# A minibinder at the surface of MoaE

The target was the molybdenum cofactor biosynthesis protein MoaE, a subunit of molybdopterin synthase.

Target sequence: MLKTKENHVKSGIYKKGEVDLGSIIKAIKEKPNILKAGSIHTFTGIVRNSSMDGKPVVSMKIDAYDDLANKSIEKICKELKKEAGIIDVMIAHLKGDFDLSDDLVYVVVASAHKKEGFDTVSKAVEMYKKEIAVWKREDFIDGTSEWIH

The site spanned helices, strands and loops. On the target's strands, Trp135 and Trp147 offered aromatic surfaces near the charged Lys61, Asp63 and Arg137. Its loops contributed Tyr65, Ile132 to Val134, and His149, while its helices presented Leu68, Lys71, Ser72, Lys75 and Lys129 to Glu131.

Starting minibinder, 92 residues: GMRPHFLKEIENISSKLGFDEKTKDEFSKPVIKALDSMEKDGLPLSISVFVNYSRKTIRHISDDLDPKKIEKVLSKSEKRLEKADKIEKAKQ

Predicted starting complex, target first:
Amino acid sequence: MLKTKENHVKSGIYKKGEVDLGSIIKAIKEKPNILKAGSIHTFTGIVRNSSMDGKPVVSMKIDAYDDLANKSIEKICKELKKEAGIIDVMIAHLKGDFDLSDDLVYVVVASAHKKEGFDTVSKAVEMYKKEIAVWKREDFIDGTSEWIH
Amino acid sequence: GMRPHFLKEIENISSKLGFDEKTKDEFSKPVIKALDSMEKDGLPLSISVFVNYSRKTIRHISDDLDPKKIEKVLSKSEKRLEKADKIEKAKQ
């Protein structure tokens, strides 16, 4: 008896270490609809050593109310999948404690052709930064910290 | 401290946006979790985080609200919190 596969990596909020970019790409390629795609496009957000206003950052913390974060991520992906030529969109946002250069978020878009793929990755990045329900703390080299949005 | 002012604003926002008790609960829980998280670290509660997280929460629990109404209610909440913050800091 063949066992039905389910529960591949899906869009959502994850603890640091629970998913990686490779597992997300694998999950997209295992779906039947990948046969319509000609390219996969990715964005990986990582921790920079400076805040938006230039303060030296040494670490970051990200937390969420998981149900709400998952709903916000699912809404973004659903909307973007309506775009012409878009085959799949997955967003995995990490939470926890992060060092410099650690991955924070993966955006992965499979598209029929490359132009709409690049455009949709750019749009997805704009949307997730604006809409995903997380809160963040930046830790600075002087030992101070600040919660940011 | 500022926590009572933030809790009052959860009530004010809910009232002005017309939330029933279920929707108010759905709004309050994520926002209170964020406030609790900020307090556990011993850092000052951030008005900007509260306002932005409230905006995100409202958008996901109520699809049919006018975005202009949401922004008007949140802007007034922000101003009240900024005033309260100045008063609380003057007590120190």
């Amino acid at each position: 008896m063949l066992k039905t596969k389910e529960n591949h990596v899906k869009s959502g909020i994850y603890k640091k270490g629970e998913v990686d970019l490779g597992s997300i790409i694998k999950a997209i390629k295992e779906k039947p609809n990948i046969l319509k795609a000609g390219s996969i496009h990715t964005f990986t957000g990582i921790v920079r050593n400076s805040s938006m206003d230039g303060k030296p950052v040494v670490s970051m913390k990200i937390d969420a109310y998981d149900d709400l974060a998952n709903k916000s991520i699912e809404k973004i992906c659903k909307e973007l999948k309506k775009e012409a030529g878009i085959i799949d969109v997955m967003i995995a946002h990490l939470k926890g404690d992060f060092d410099l250069s650690d991955d924070l978020v993966y955006v992965v878009v499979a598209s029929a052709h490359k132009k709409e793929g690049f455009d949709t990755v750019s749009k997805a990045v704009e949307m997730y930064k604006k809409e995903i329900a997380v809160w963040k703390r930046e830790d600075f080299i002087d030992g101070t910290s600040e919660w940011i949005h | 401290g500022m926590r009572p002012h933030f809790l009052k604003e959860i009530e004010n926002i809910s009232s002005k946006l017309g939330f029933d008790e279920k929707t108010k609960d759905e709004f309050s829980k994520p926002v209170i979790k964020a406030l609790d998280s900020m307090e556990k670290d011993g850092l000052p509660l951030s008005i900007s985080v509260f306002v932005n997280y409230s905006r995100k929460t409202i958008r996901h629990i109520s699809d049919d609200l006018d975005p202009k109404k949401i922004e008007k209610v949140l802007s007034k909440s922000e101003k009240r919190l900024e005033k309260a913050d100045k008063i609380e800091k003057a007590k120190q």

The binder met this site mainly through helices 2 and 3. Each step mutated the best design so far, called the parent, and was compared with it. All structures and binding outcomes were computed, not measured.

## Helices 2 and 3 and their connecting loop

The first step, D41Y in helix 2, was predicted to impair binding severely. Binder Asp41 had formed salt bridges with target Lys61 and Arg137 and rested against Trp147, whereas the variant could not be placed reliably. A bulky, neutral ring probably could not replace a carboxylate between two positive charges. The starting design remained the parent.

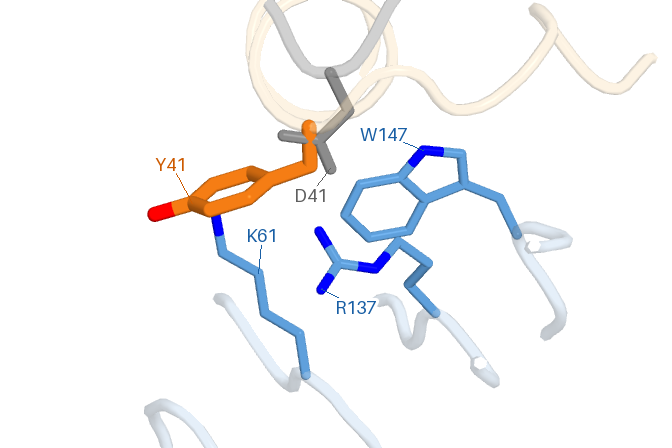
D41Y overlaid on the parent's pose, with the old side chain gray, the new one orange, and target Lys61, Arg137 and Trp147 blue. These views use one predicted model apiece and draw its polar contacts as dashes; the text goes by what most predictions agree on, which may be fewer bonds.

A34M+R59K was predicted to improve binding greatly and became the parent. In helix 2, Met34 lay against target Trp135 as alanine had, perhaps covering the ring more fully. In helix 3, Arg59 had only grazed target Lys75, whereas Lys59 formed a salt bridge with target Glu131. Either mutation could have supplied the gain, since neither was tested alone.

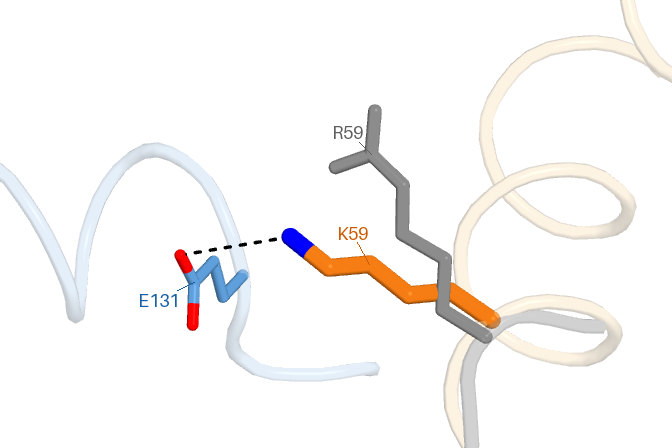
R59K with target Glu131.

P44V, in the connecting loop, was predicted to impair binding and was discarded. Pro44 had brushed target Trp147; valine made no lasting contact, and binder Lys56 lost its packing against target Ala133. Because proline restricts the backbone, its contribution may have been to shape the loop.

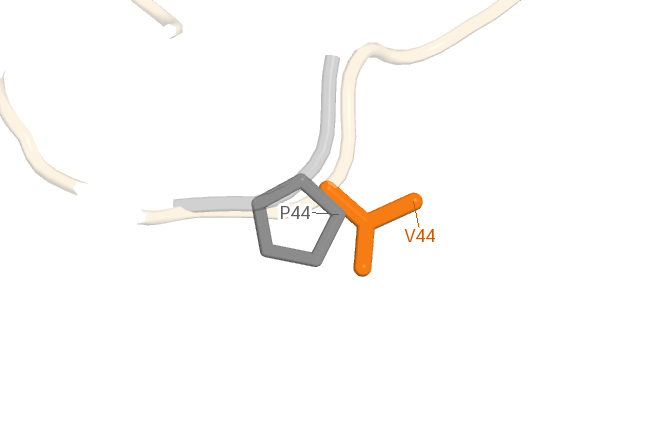
P44V, with no target residue near enough to be drawn.

The neighboring mutation L43M left predicted binding essentially unchanged, and leucine stayed. Leu43 had lain against target Arg137, Ser145 and Trp147. Methionine kept the last two and exchanged Arg137 for Glu146, suggesting that another nonpolar chain of similar size could serve here.

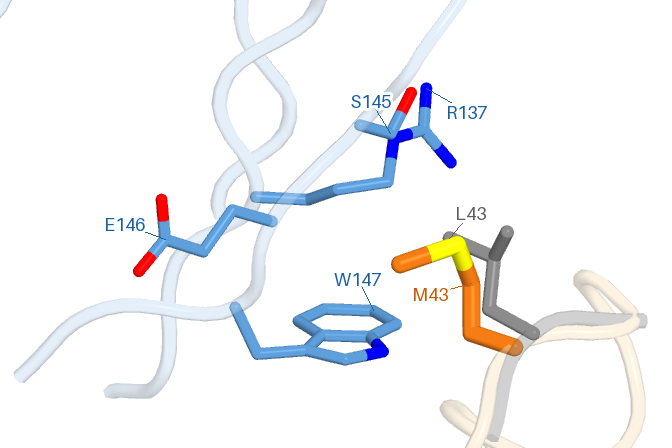
L43M with target Arg137, Ser145, Glu146 and Trp147.

Together, L43K+K56R were predicted to impair binding and were not kept. Lys43 retained target Ser145 and Trp147 but lost Arg137, while binder Asp41 lost target Lys61 and Trp147. In helix 3, Lys56 had touched target Ala133 and hydrogen-bonded to the backbone of Ile132; arginine gave up Ala133 but added bonds to the backbones of Lys129 and Lys130. A positive charge at position 43 may have disturbed the nearby salt bridges, although the two mutations were not separated.

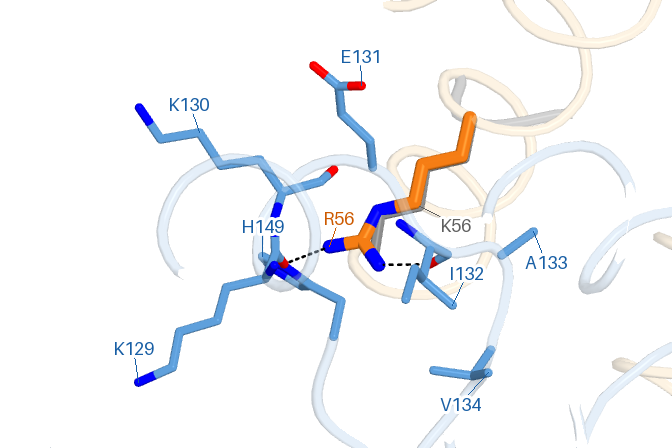
K56R with target Lys129 through Val134 and His149.

## Around the target's tryptophans and C-terminus

A large impairment of binding was predicted for V49W in helix 3, so valine was retained. Val49 had fitted against target Trp147 and Ile148. Tryptophan also reached Trp135 and His149 and hydrogen-bonded to the Trp147 backbone, but binder Tyr53 lost target Val134. Despite its added contacts, the large ring probably crowded the surrounding packing.

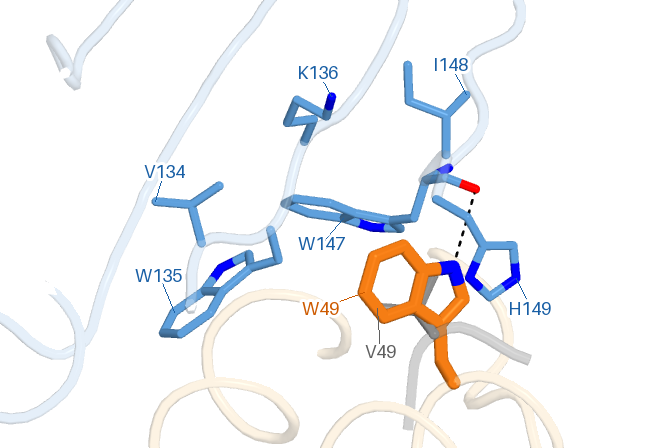
V49W with target Val134 to Lys136 and Trp147 to His149.

Y53S, one helical turn away, was predicted to impair binding and was dropped. Tyr53 had covered target Ala133, Val134 and Trp135, a nonpolar patch that serine was apparently too short to reach. Contacts shifted elsewhere: binder Ser37 and Asp41 gained interactions with target Trp147, for example, but Asp41 lost its salt bridge to target Lys61.

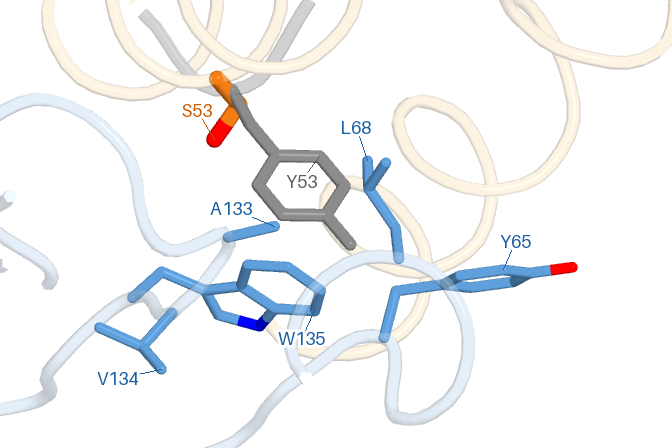
Y53S with target Tyr65, Leu68, Ala133, Val134 and Trp135.

The next step, M34I+L43V, was predicted to impair binding greatly, and the parent stood. Met34 had contacted target Trp135, and Leu43 target Arg137, Ser145 and Trp147, but the variant yielded no dependable arrangement. Both new residues branch close to the backbone and may have lacked the necessary reach; their separate effects were unknown.

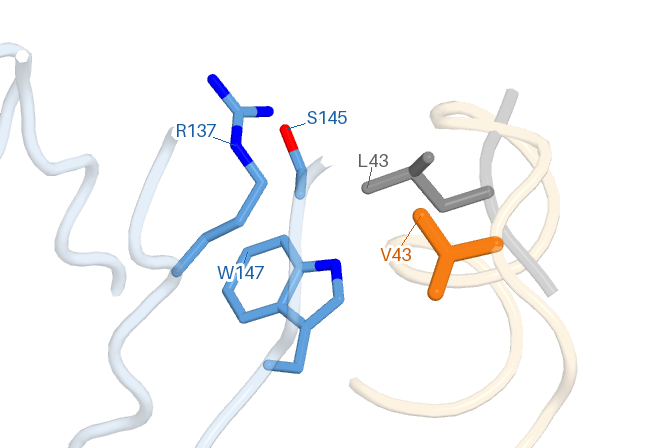
L43V with target Arg137, Ser145 and Trp147.

N52D in helix 3 made little difference to predicted binding and was not adopted. Aspartate preserved the asparagine's contact with target His149 and added a hydrogen bond to it, while binder Lys56 lost its bond to the backbone of target Ile132. The gain and loss may have offset each other.

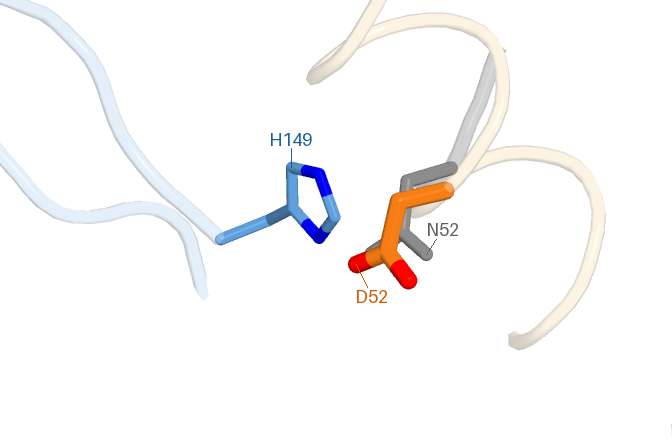
N52D with target His149.

## The Tyr65 patch of the target and the charged contacts

P30F in helix 2 was predicted to impair binding severely and was rejected. Pro30 had nestled against target Tyr65 and Leu68. The variant adopted a different pose, with Phe30 against target Trp135, Trp147 and His149, which suggested that the original arrangement could not accommodate so large a ring.

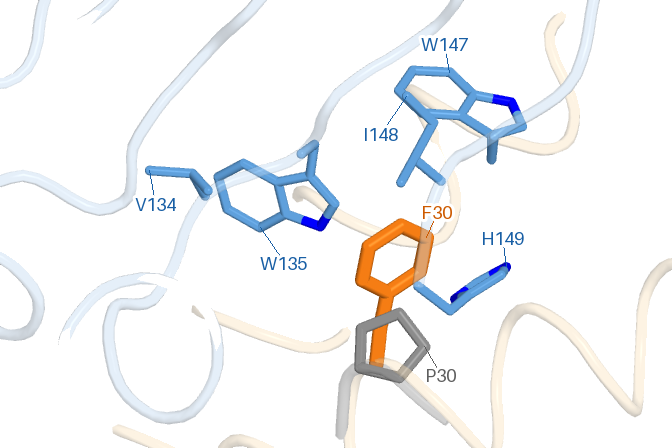
P30F, with the parent overlaid on the new pose, beside target Val134, Trp135 and Trp147 to His149.

For P30G+K56F, binding was again predicted to be greatly impaired, and neither mutation was carried forward. No trustworthy complex emerged. Glycine removed the ring that had met target Tyr65 and Leu68 and may have loosened helix 2. Phenylalanine, for its part, could not donate the side-chain hydrogen bond that Lys56 had made to target Ile132. Either loss could have mattered.

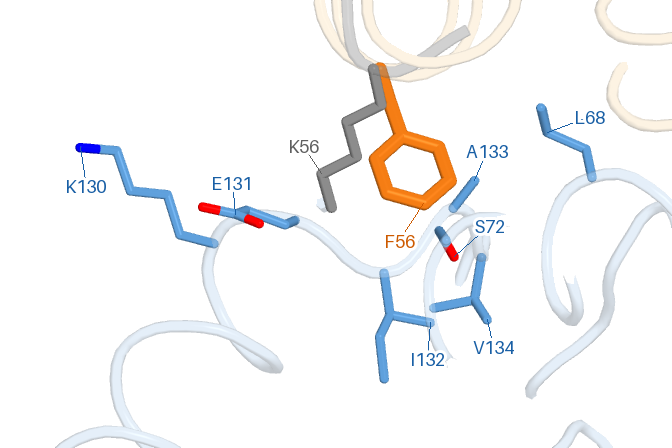
K56F overlaid on the parent's pose, with target Leu68, Ser72 and Lys130 through Val134.

D41A+K59R was predicted to impair binding sharply, leaving the parent in place. The variant's position on the target was uncertain. Alanine removed the charge that had paired with target Lys61 and Arg137, while arginine replaced the lysine paired with target Glu131. Since the starting design had docked with Arg59, and D41Y had also been damaging, loss of Asp41 was the likelier cause, though it was not isolated here.

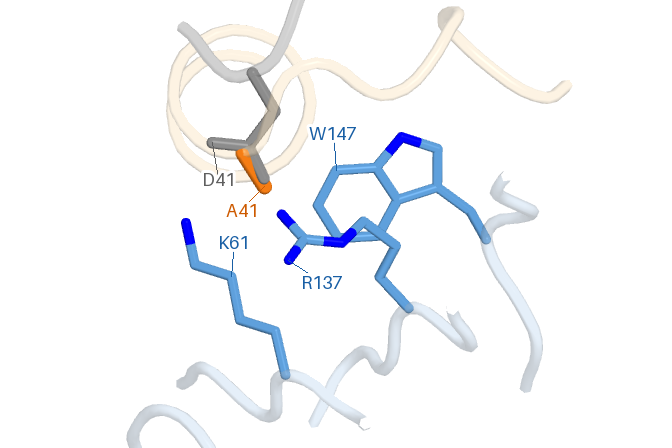
D41A overlaid on the parent's pose, with target Lys61, Arg137 and Trp147.

The helix 2 pair P30E+K33R was also predicted to impair binding greatly and was set aside. Lys33 had formed a salt bridge with target Asp63, bonded to the Ala64 backbone and lain along Tyr65 and Trp135. Without a reliable model of the variant, contacts could not explain the result. Arginine preserved the positive charge, so glutamate at Pro30's largely nonpolar contact was a plausible but unproven cause.

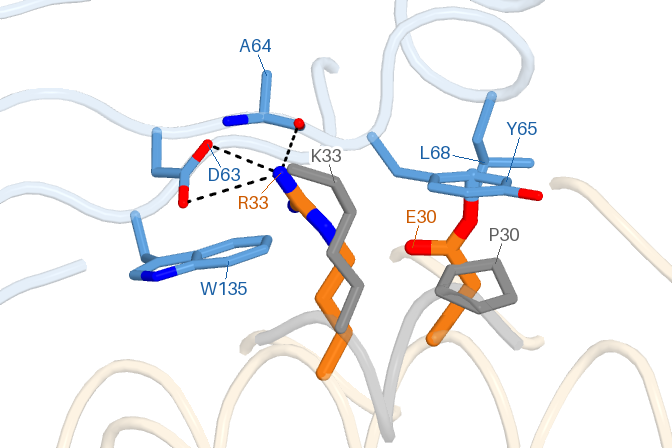
P30E+K33R with target Asp63, Ala64, Tyr65, Leu68 and Trp135.

## The end of helix 3 and the face of helix 2

H60T was predicted to improve binding, and this variant became the parent. His60 had touched target Ser72 and hydrogen-bonded to the backbone of Glu131. Thr60 instead sat against target Leu68, Lys71 and Ser72, and the binder backbone at positions 59 and 60 formed hydrogen bonds with target Lys75. Binder Lys56 also gained contact with target Lys130. The smaller side chain probably let helix 3 settle closer to the target helix.

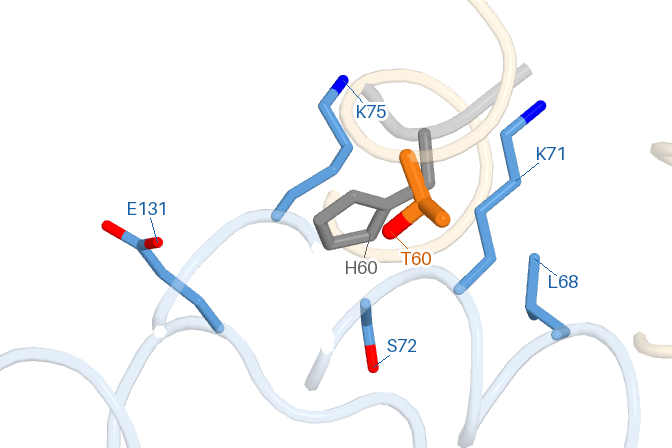
H60T with target Leu68, Lys71, Ser72, Lys75 and Glu131.

With M38Q, predicted binding stayed about the same, and methionine was kept. Both side chains leaned on target Trp147 from helix 2, suggesting that length mattered more than polarity at this position.

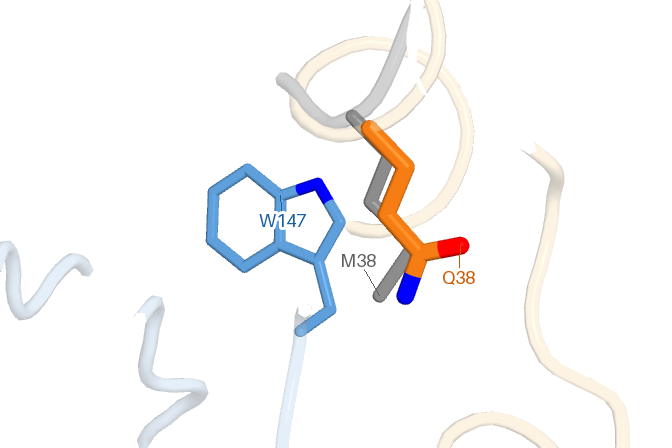
M38Q with target Trp147.

K29W+K33L was predicted to impair binding and was not retained. In this parent, both lysines had lain against target Tyr65, and Lys33 also reached Trp135. Trp29 found no stable partner, and Leu33 kept only Tyr65. Long, flexible lysines may have suited these aromatic surfaces better than the more hydrophobic replacements, although each mutation's share was unresolved.

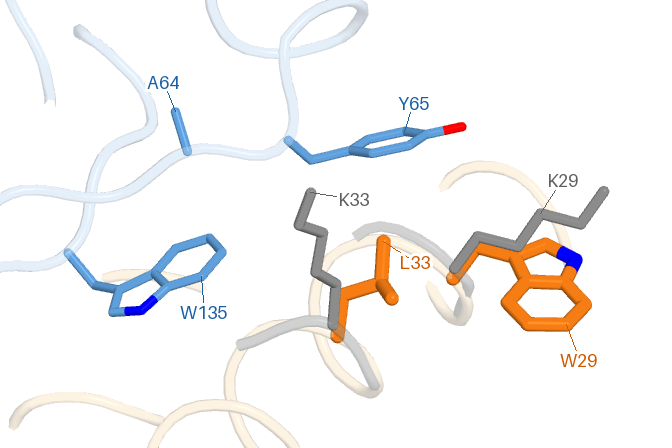
K29W+K33L with target Ala64, Tyr65 and Trp135.

## The interface as a whole

The best design carried A34M+R59K+H60T. Its interface was modelled with confidence, and it was predicted to bind far better than the starting design.

Final sequence: GMRPHFLKEIENISSKLGFDEKTKDEFSKPVIKMLDSMEKDGLPLSISVFVNYSRKTIKTISDDLDPKKIEKVLSKSEKRLEKADKIEKAKQ

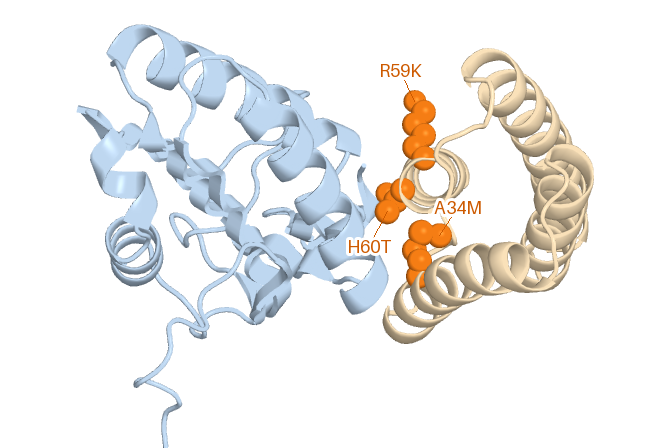
The final complex, with the target pale blue, the binder pale orange, and side chains that differ from the start shown as orange spheres.

The predictions favored an aspartate at binder position 41, paired with target Lys61 and Arg137, amid well-fitted packing on the two tryptophans. Binder Met34, the hydrogen-bonding Ser37 and the aromatic Tyr53 met target Trp135, while binder Met38, Leu43 and the compact Val49 met target Trp147. Glutamine at binder position 38, methionine at 43 and aspartate at 52 were tolerated without benefit. Against target Tyr65, the preferred binder residues were Pro30 and lysines at 29 and 33.

At the end of helix 3, the models favored the smaller threonine over histidine at position 60, with target Lys75 engaging the binder backbone and forming a salt bridge with binder Asp63. Lys56 and Lys59 remained at the interface, although the latter's salt bridge to target Glu131 did not persist.

The predictions argued against removing the charge at binder position 41, replacing Pro30 or Pro44, placing a large ring at 49, or shortening Tyr53. Lysine or valine at 43, isoleucine at 34, and arginine or phenylalanine at 56 were also disfavored, though tested only in pairs. Overall, predicted binding appeared to depend more on matching size and charge than on adding bulk or contacts.